Q: What surface of the target, a plant pectin acetylesterase, does this minibinder cover?

Target: MGCNHHRSLPERPCESRKGCSAGGLATFFHCDDLEERLRGTAMVKCMSDAGFFLDVDDISGRNTVRSFFNGVVDFQGVQKNLNKNCSDSTVKSYQCFFPQYALRSIRAPYFILNSAYDVYQFFQNFVPRSSDPRGQWSRCKVALSACNSSQIATLQGLRSAMLMALKPFEGESKVGMFINSCFSHCQSESQDTWFAPNSPRLHDKTIAKLVGDWFFERGAAQEVDCPYPCDSTCHNIIPF

Starting binder: MSKKKILVVVFFRNLSIVRLIVEEGEPTKFTHKGKDYTVVVEDDEGTVTDADGNNLTDSQVSIETFPLD

Co-folded model of the target and the binder:
């Protein structure tokens, strides 16, 4: 979302792009194209919800997320629109599907809304059924209270990988972050998570408040939660 | 006696999730991204079909079920 509230010569309209899940991934790839097309006529700001999918091996050591992306409908459309400046001597072209490598190449202001333990990635990419043939994760997937200490430690790997990828952007005013330690997906698409009195909060700030602070440049707009279990404000998809 | 209630989470290959509560054995319709689907859970196994009757389970969707008490 791009906006300028104070009039200058000439007045600039605001343009924005927001997406959830696959749309959130697409926003990582298309934001700078929109900014470039509108440069000089509008300020562009972008937001991704649940689009920060990590390039990590699953619990069996296979790279299930890469295989999964190769099989996703509309994969060809995503490939041809990748940021062409993302690849270099240290980042391979296939890595540019993943926000952890692509984010460095995005020039437009950007907000990242993500659960540290995204349920889609947890179930489908990190602990798929095919990588847990004995069902050792079955109870943990049904109820978080049934996860043993080893499984919780393993899940912290998702949070750690995400935070490592975001570390270079700490303190950058153009990059906003709401990273909560919940087991959810697409938090911005529910009224219960955006505007309700019991909406998720980080240090007393709702998602809407922090996005607003980032969009209107009202101060620091980066909040990262403590490790699970610590956040009683979560609207988890998986029962506790 | 009321029927057994089950929380269902459907994982679509386009990275989206649908969450709904169903009664065991009762076909339940839902709409997702402009398309209609039917889910039924029997013996804790879920099946998702599209509007044309095609079975999408384990091919185009993955389904998880969580019995509720």
């Amino acid at each position: 979302m791009g906006c300028n509230h104070h009039r200058s010569l000439p007045e600039r309209p605001c343009e924005s792009r927001k997406g959830c899940s696959a749309g959130g991934l697409a926003t990582f790839f298309h934001c700078d194209d929109l900014e470039e097309r509108l440069r000089g006529t509008a300020m562009v700001k972008c937001m991704s919800d649940a689009g920060f999918f990590l390039d990590v091996d699953d619990i069996s050591g296979r790279n299930t997320v890469r295989s999964f992306f190769n099989g996703v409908v509309d994969f060809q459309g995503v490939q041809k629109n990748l940021n062409k400046n993302c690849s270099d001597s240290t980042v391979k072209s296939y890595q540019c599907f993943f926000p952890q490598y692509a984010l460095r190449s995005i020039r437009a202001p950007y907000f990242i809304l993500n659960s540290a333990y995204d349920v889609y990635q947890f179930f489908q990419n990190f602990v798929p059924r095919s990588s847990d043939p004995r069902g050792q994760w079955s109870r943990c997937k049904v109820a978080l209270s049934a996860c043993n200490s080893s499984q919780i430690a393993t899940l912290q790997g998702l949070r750690s990988a995400m935070l490592m990828a975001l570390k270079p952007f700490e303190g950058e005013s153009k990059v906003g972050m709401f990273i909560n330690s919940c087991f959810s997906h697409c938090q911005s698409e529910s009224q219960d998570t955006w505007f309700a009195p019991n909406s998720p909060r980080l240090h007393d700030k709702t998602i809407a408040k922090l996005v607003g602070d980032w969009f209107f440049e009202r101060g620091a707009a980066q909040e990262v939660d403590c490790p699970y279990p610590c956040d009683s404000t979560c609207h988890n998809i998986i029962p506790f | 006696m009321s029927k057994k209630k089950i929380l269902v989470v459907v994982f679509f290959r386009n990275l989206s999730i649908v969450r709904l509560i169903v009664e065991e054995g009762e076909p339940t319709k839902f709409t997702h991204k402009g398309k209609d689907y039917t889910v039924v859970v029997e013996d804790d196994e879920g099946t998702v079909t599209d509007a044309d009757g095609n079975n999408l389970t384990d091919s185009q969707v993955s389904i998880e079920t969580f019995p509720l008490d």

A: A largely nonpolar stretch of helices and loops. The target's F53, F68 and F69 surround the binder's L15, while Y120 and F123 meet the binder's F11. The target's I237 to P239 loop lies against several binder strands, and its R129 offers a positive charge. All structures and binding effects here are predicted, not measured.

Q: The first trial combines F11L, F12I, N14K and F66Y in the binder. What happens?

A: Predicted affinity falls sharply, and no reliable pose emerges. In the starting design, F11 rests on the target's V119, Y120, F123 and Q124, and F66 on F123, V142, I238 and P239. F12 bonds to Y120 through backbone, while N14 only grazes the target. No single swap can be blamed.

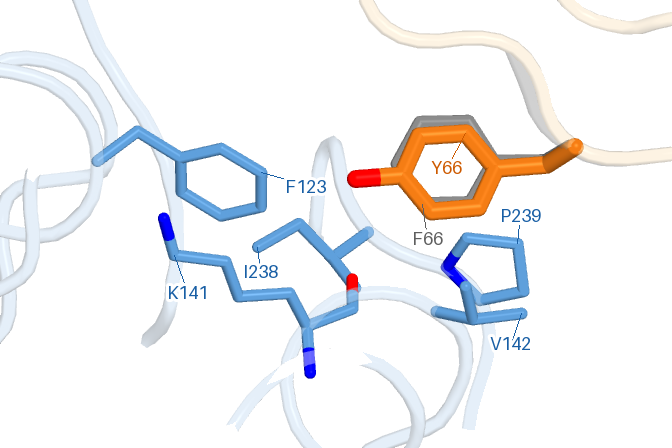
F66Y, laid onto the earlier pose near F123, V142 and P239, with the old side chain gray, the new one orange and target residues blue. In every panel, a dashed line is a polar contact in that particular model; the text goes by what most predictions agree on, which may be fewer bonds.

Q: What about S62T, on strand 6?

A: It scores level with the incumbent, the best design so far. Threonine turns a faint contact with the target's Q124 into a hydrogen bond, but binder R19 loses its packing on I237. Serine stays.

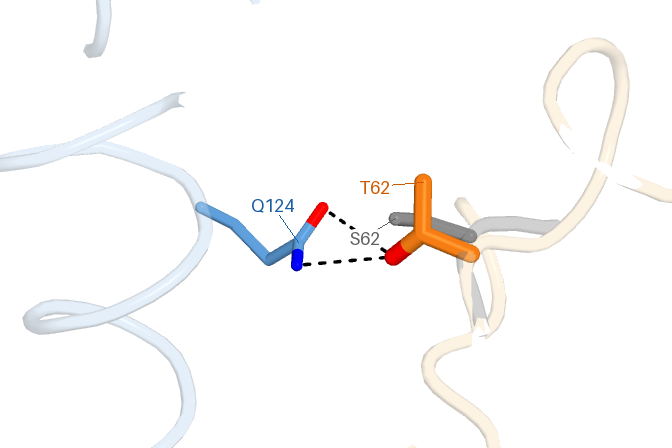
S62T beside the target's Q124.

Q: And F11L, R13L, N14F and R19K together?

A: The variant is far inferior by the score and has no dependable pose. Loop residues R13 and N14 hardly reach the target, so losing F11's ring or R19's contact with I237 is a likelier cause, though neither is isolated here.

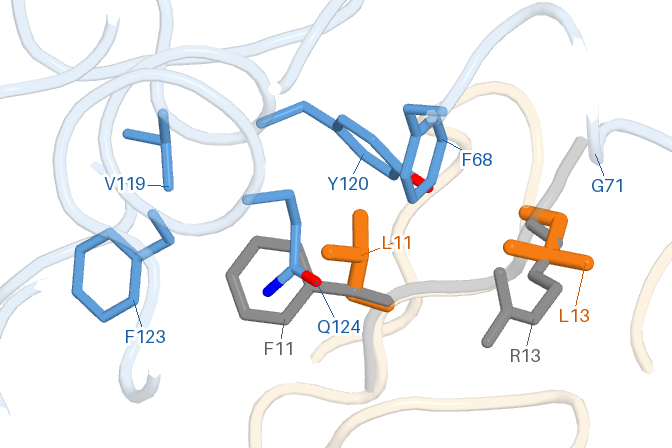
F11L and R13L, laid onto the earlier pose near the target's F68, Y120 and F123.

Q: How does F66L do, on strand 6?

A: Computed binding hardly moves, and the swap is dropped. Leucine keeps the target's V142 and P239 while giving up F123 and I238, suggesting that this position can manage without a ring.

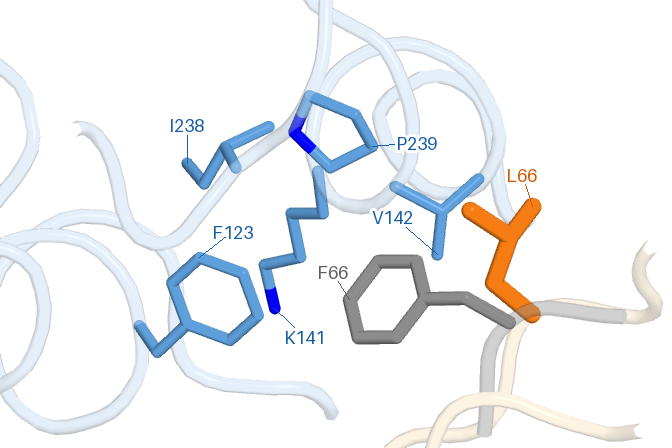
F66L among the target's F123, V142, I238 and P239.

Q: And F11V, on strand 1?

A: This is expected to hurt badly, and the binder no longer has a trustworthy placement. Valine is nonpolar but short, and probably cannot replace a broad ring lying against the target's Y120 and F123. Losing F11 is enough by itself.

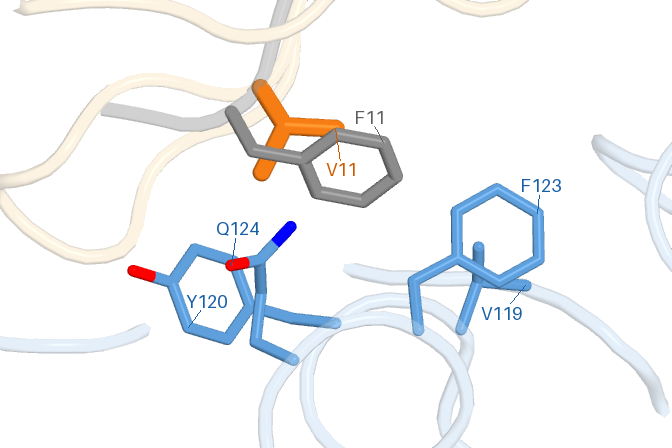
F11V with the target's V119, Y120, F123 and Q124.

Q: What does L7M do on the same strand?

A: Predicted affinity is essentially unchanged. Leucine packs against the target's P239, whereas flexible methionine only brushes I237 and P239. The starting design remains the incumbent.

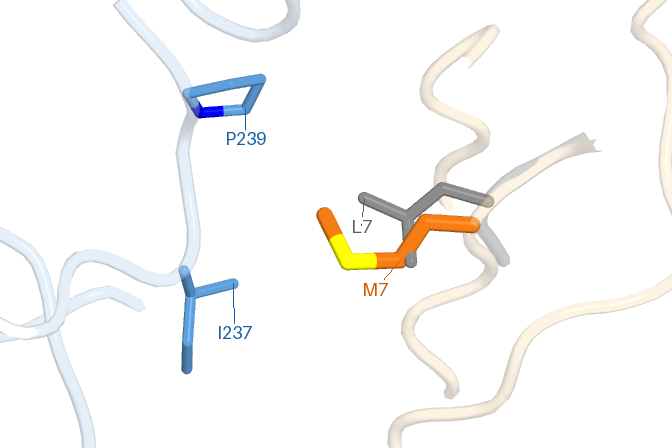
L7M near the target's I237 and P239.

Q: And L7F?

A: It scores above the incumbent and is carried forward. The ring extends the contact from P239 to the target's I238 and F240, and binder F66 and L68 also reach F240. A broad, rigid side chain seems to cover this nonpolar loop better than leucine or methionine.

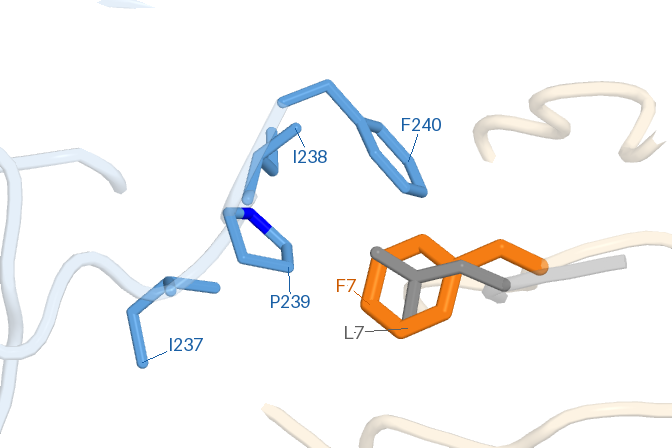
L7F along the target's I237 to F240 loop.

Q: With F7 in place, what comes of T65E on strand 6?

A: Computed binding goes up, so E65 is kept. Threonine has no lasting contact, but glutamate forms a salt bridge and a backbone hydrogen bond with the target's R129. Binder K33 also pairs with E189, and E64 bonds to Q124, although F7 lets go of I238 and F240. Matching the arginine's charge plausibly drives the gain.

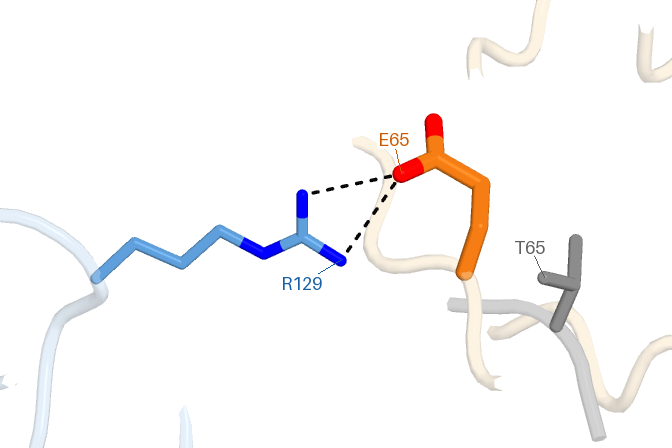
T65E beside the target's R129.

Q: How about F11R, L15F, R19K and F66A?

A: The combination scores far below the incumbent, with no credible pose. It puts a charge in place of F11's ring, enlarges L15 in its aromatic pocket, alters R19 at the target's I237 and trims F66 away from V142. Any of these could contribute.

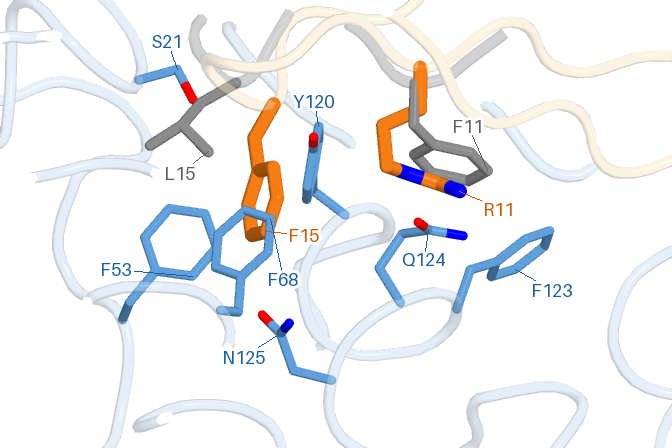
L15F and F11R, laid onto the earlier pose near the target's F53, F68, Y120 and F123.

Q: What about I17L, on strand 2?

A: Predicted affinity falls steeply. Leucine keeps the target's Y120 and H185 and trades V119 for I237, while the backbone hydrogen bond to R129 passes from binder E65 to I63. These modest shifts don't explain so large a loss.

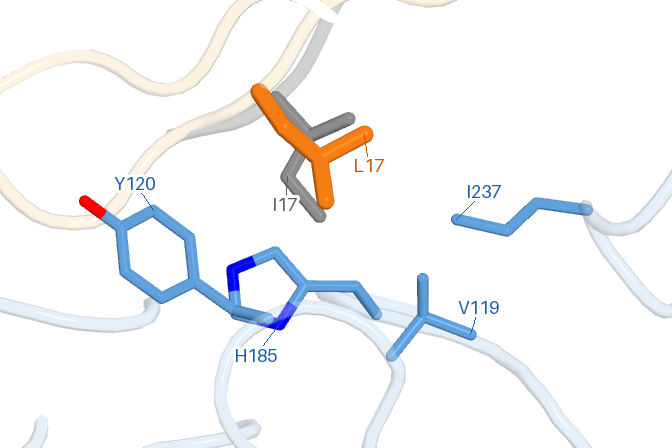
I17L among the target's V119, Y120, H185 and I237.

Q: And R19P, further along that strand?

A: Computed binding goes down a long way, and the pose becomes uncertain. In the incumbent, arginine lies against the target's I237 and hydrogen-bonds to its backbone. Proline cannot supply that bond and, lacking a backbone NH, may also disrupt the strand.

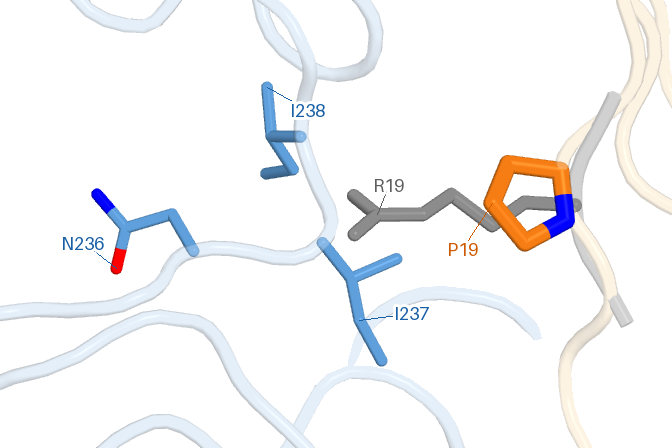
R19P, laid onto the earlier pose beside the target's N236, I237 and I238.

Q: How does I17V fare?

A: It is neither superior nor inferior by the score, so isoleucine stays. Valine retains H185 but loses V119 and Y120, which suggests those contacts are dispensable. Like isoleucine, it branches close to the backbone, a shape that suits strands.

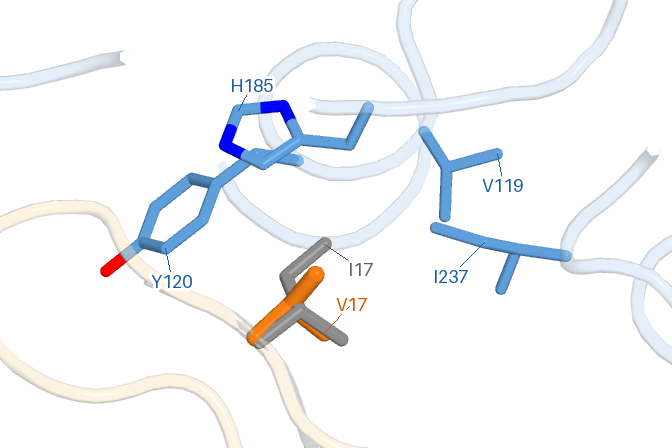
I17V near the target's V119, Y120 and H185.

Q: What does F66R do?

A: It is expected to hurt greatly, and no convincing pose remains. F66 now sits against the target's F123, S138, K141 and V142. Arginine would bring a positive charge to a partly nonpolar site beside a lysine, probably a poor match.

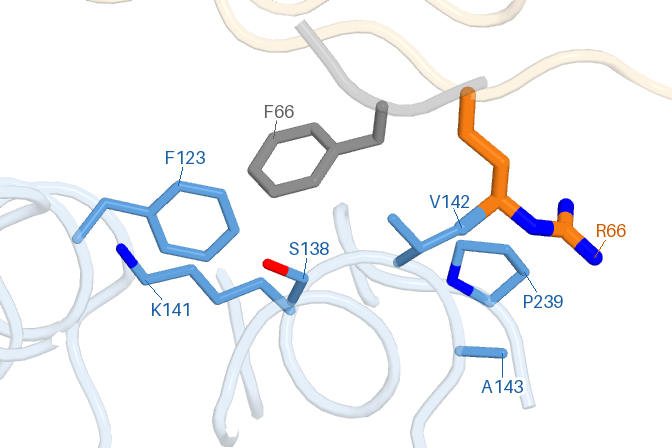
F66R with the target's F123, S138, K141 and V142.

Q: And N14D, I17L, F66H and L68I together?

A: This design is superior by the score and becomes the incumbent, with all four swaps. D14 gains a backbone-to-backbone hydrogen bond with the target's A22. H66 gives up F123 but keeps its other packing and hydrogen-bonds to S138, while binder F7 and V9 move onto F123. I68 rests on F240 as leucine did, and L17 again trades V119 for I237. No swap can take the credit, and since I17L alone scores so poorly, its effect apparently depends on the other changes.

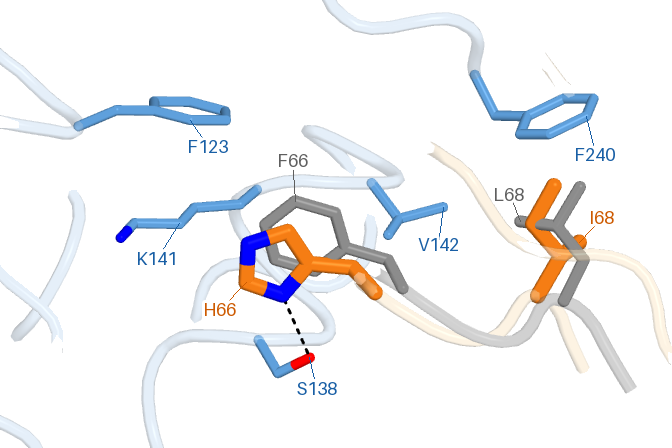
F66H and L68I near the target's S138, K141, V142 and F240.

Q: What happens with F11M, L15V, E64F and E65N?

A: Predicted affinity falls heavily, leaving no reliable pose. F11's ring goes, L15 shrinks in its pocket by the target's F53 and F68, and the charges pairing E64 with K141 and E65 with R129 disappear. The effects cannot be separated.

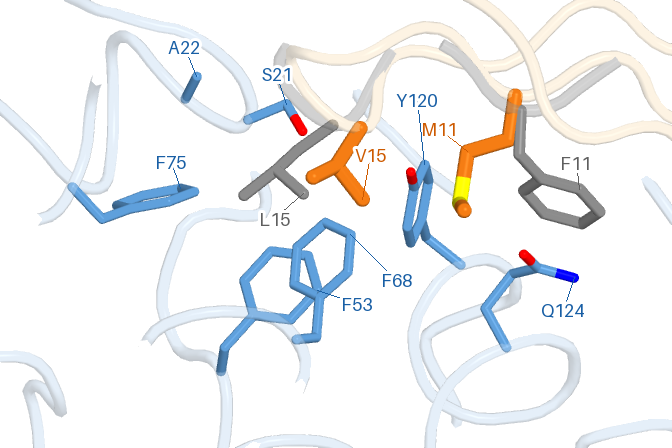
L15V and F11M, laid onto the earlier pose near the target's F53, F68 and Y120.

Q: And H66E?

A: It scores far below the incumbent. Glutamate loses histidine's bond to S138 and its packing, merely grazing the target's R139 and V142. Binder E64 takes over R129 from E65, and F7 leaves P239. Despite the positive residues nearby, this site seems to need packing more than charge.

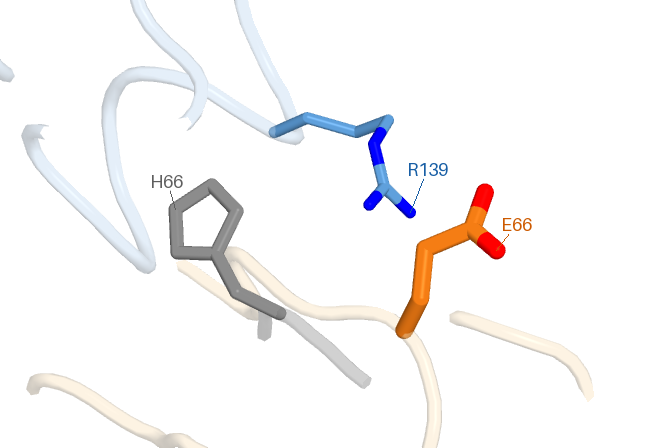
H66E near the target's R139, with the old binder laid onto the new pose.

Q: Which design comes out best overall?

A: The one carrying L7F, N14D, I17L, T65E, F66H and L68I. It scores far above the start, and its predicted interface is confident.

Final binder: MSKKKIFVVVFFRDLSLVRLIVEEGEPTKFTHKGKDYTVVVEDDEGTVTDADGNNLTDSQVSIEEHPID

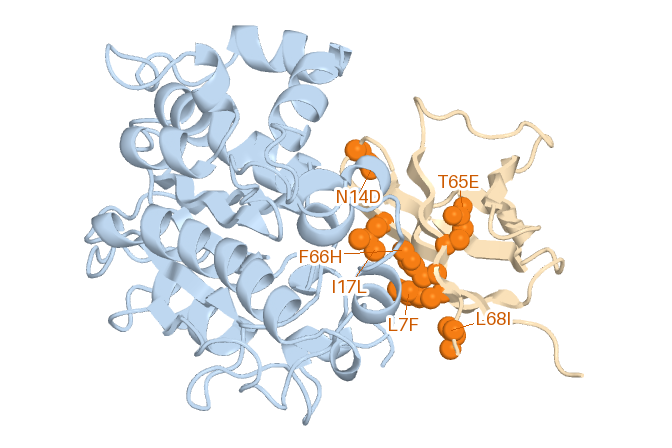
The final complex, target pale blue and binder pale orange, with side chains that differ from the start as orange spheres.

Q: So what does this target want from a binder?

A: The predictions favor a nonpolar center with polar partners around it. Keep phenylalanine at binder position 11, against the target's Y120 and F123, since every variant without it loses its pose. Leucine at 15 fills the pocket by F53 and F68, though it is never changed alone. Phenylalanine suits position 7, near P239, and arginine at 19 holds I237.

At the edge, the predictions favor glutamate at 65 facing R129, alongside E64's pairing with K141. Position 66 takes an uncharged side chain that packs on V142: phenylalanine, leucine or, in the final combination, histidine. Position 17 accepts isoleucine or valine, but leucine scores well only with accompanying swaps. Avoid shrinking F11, placing proline at 19, or putting arginine or glutamate at 66.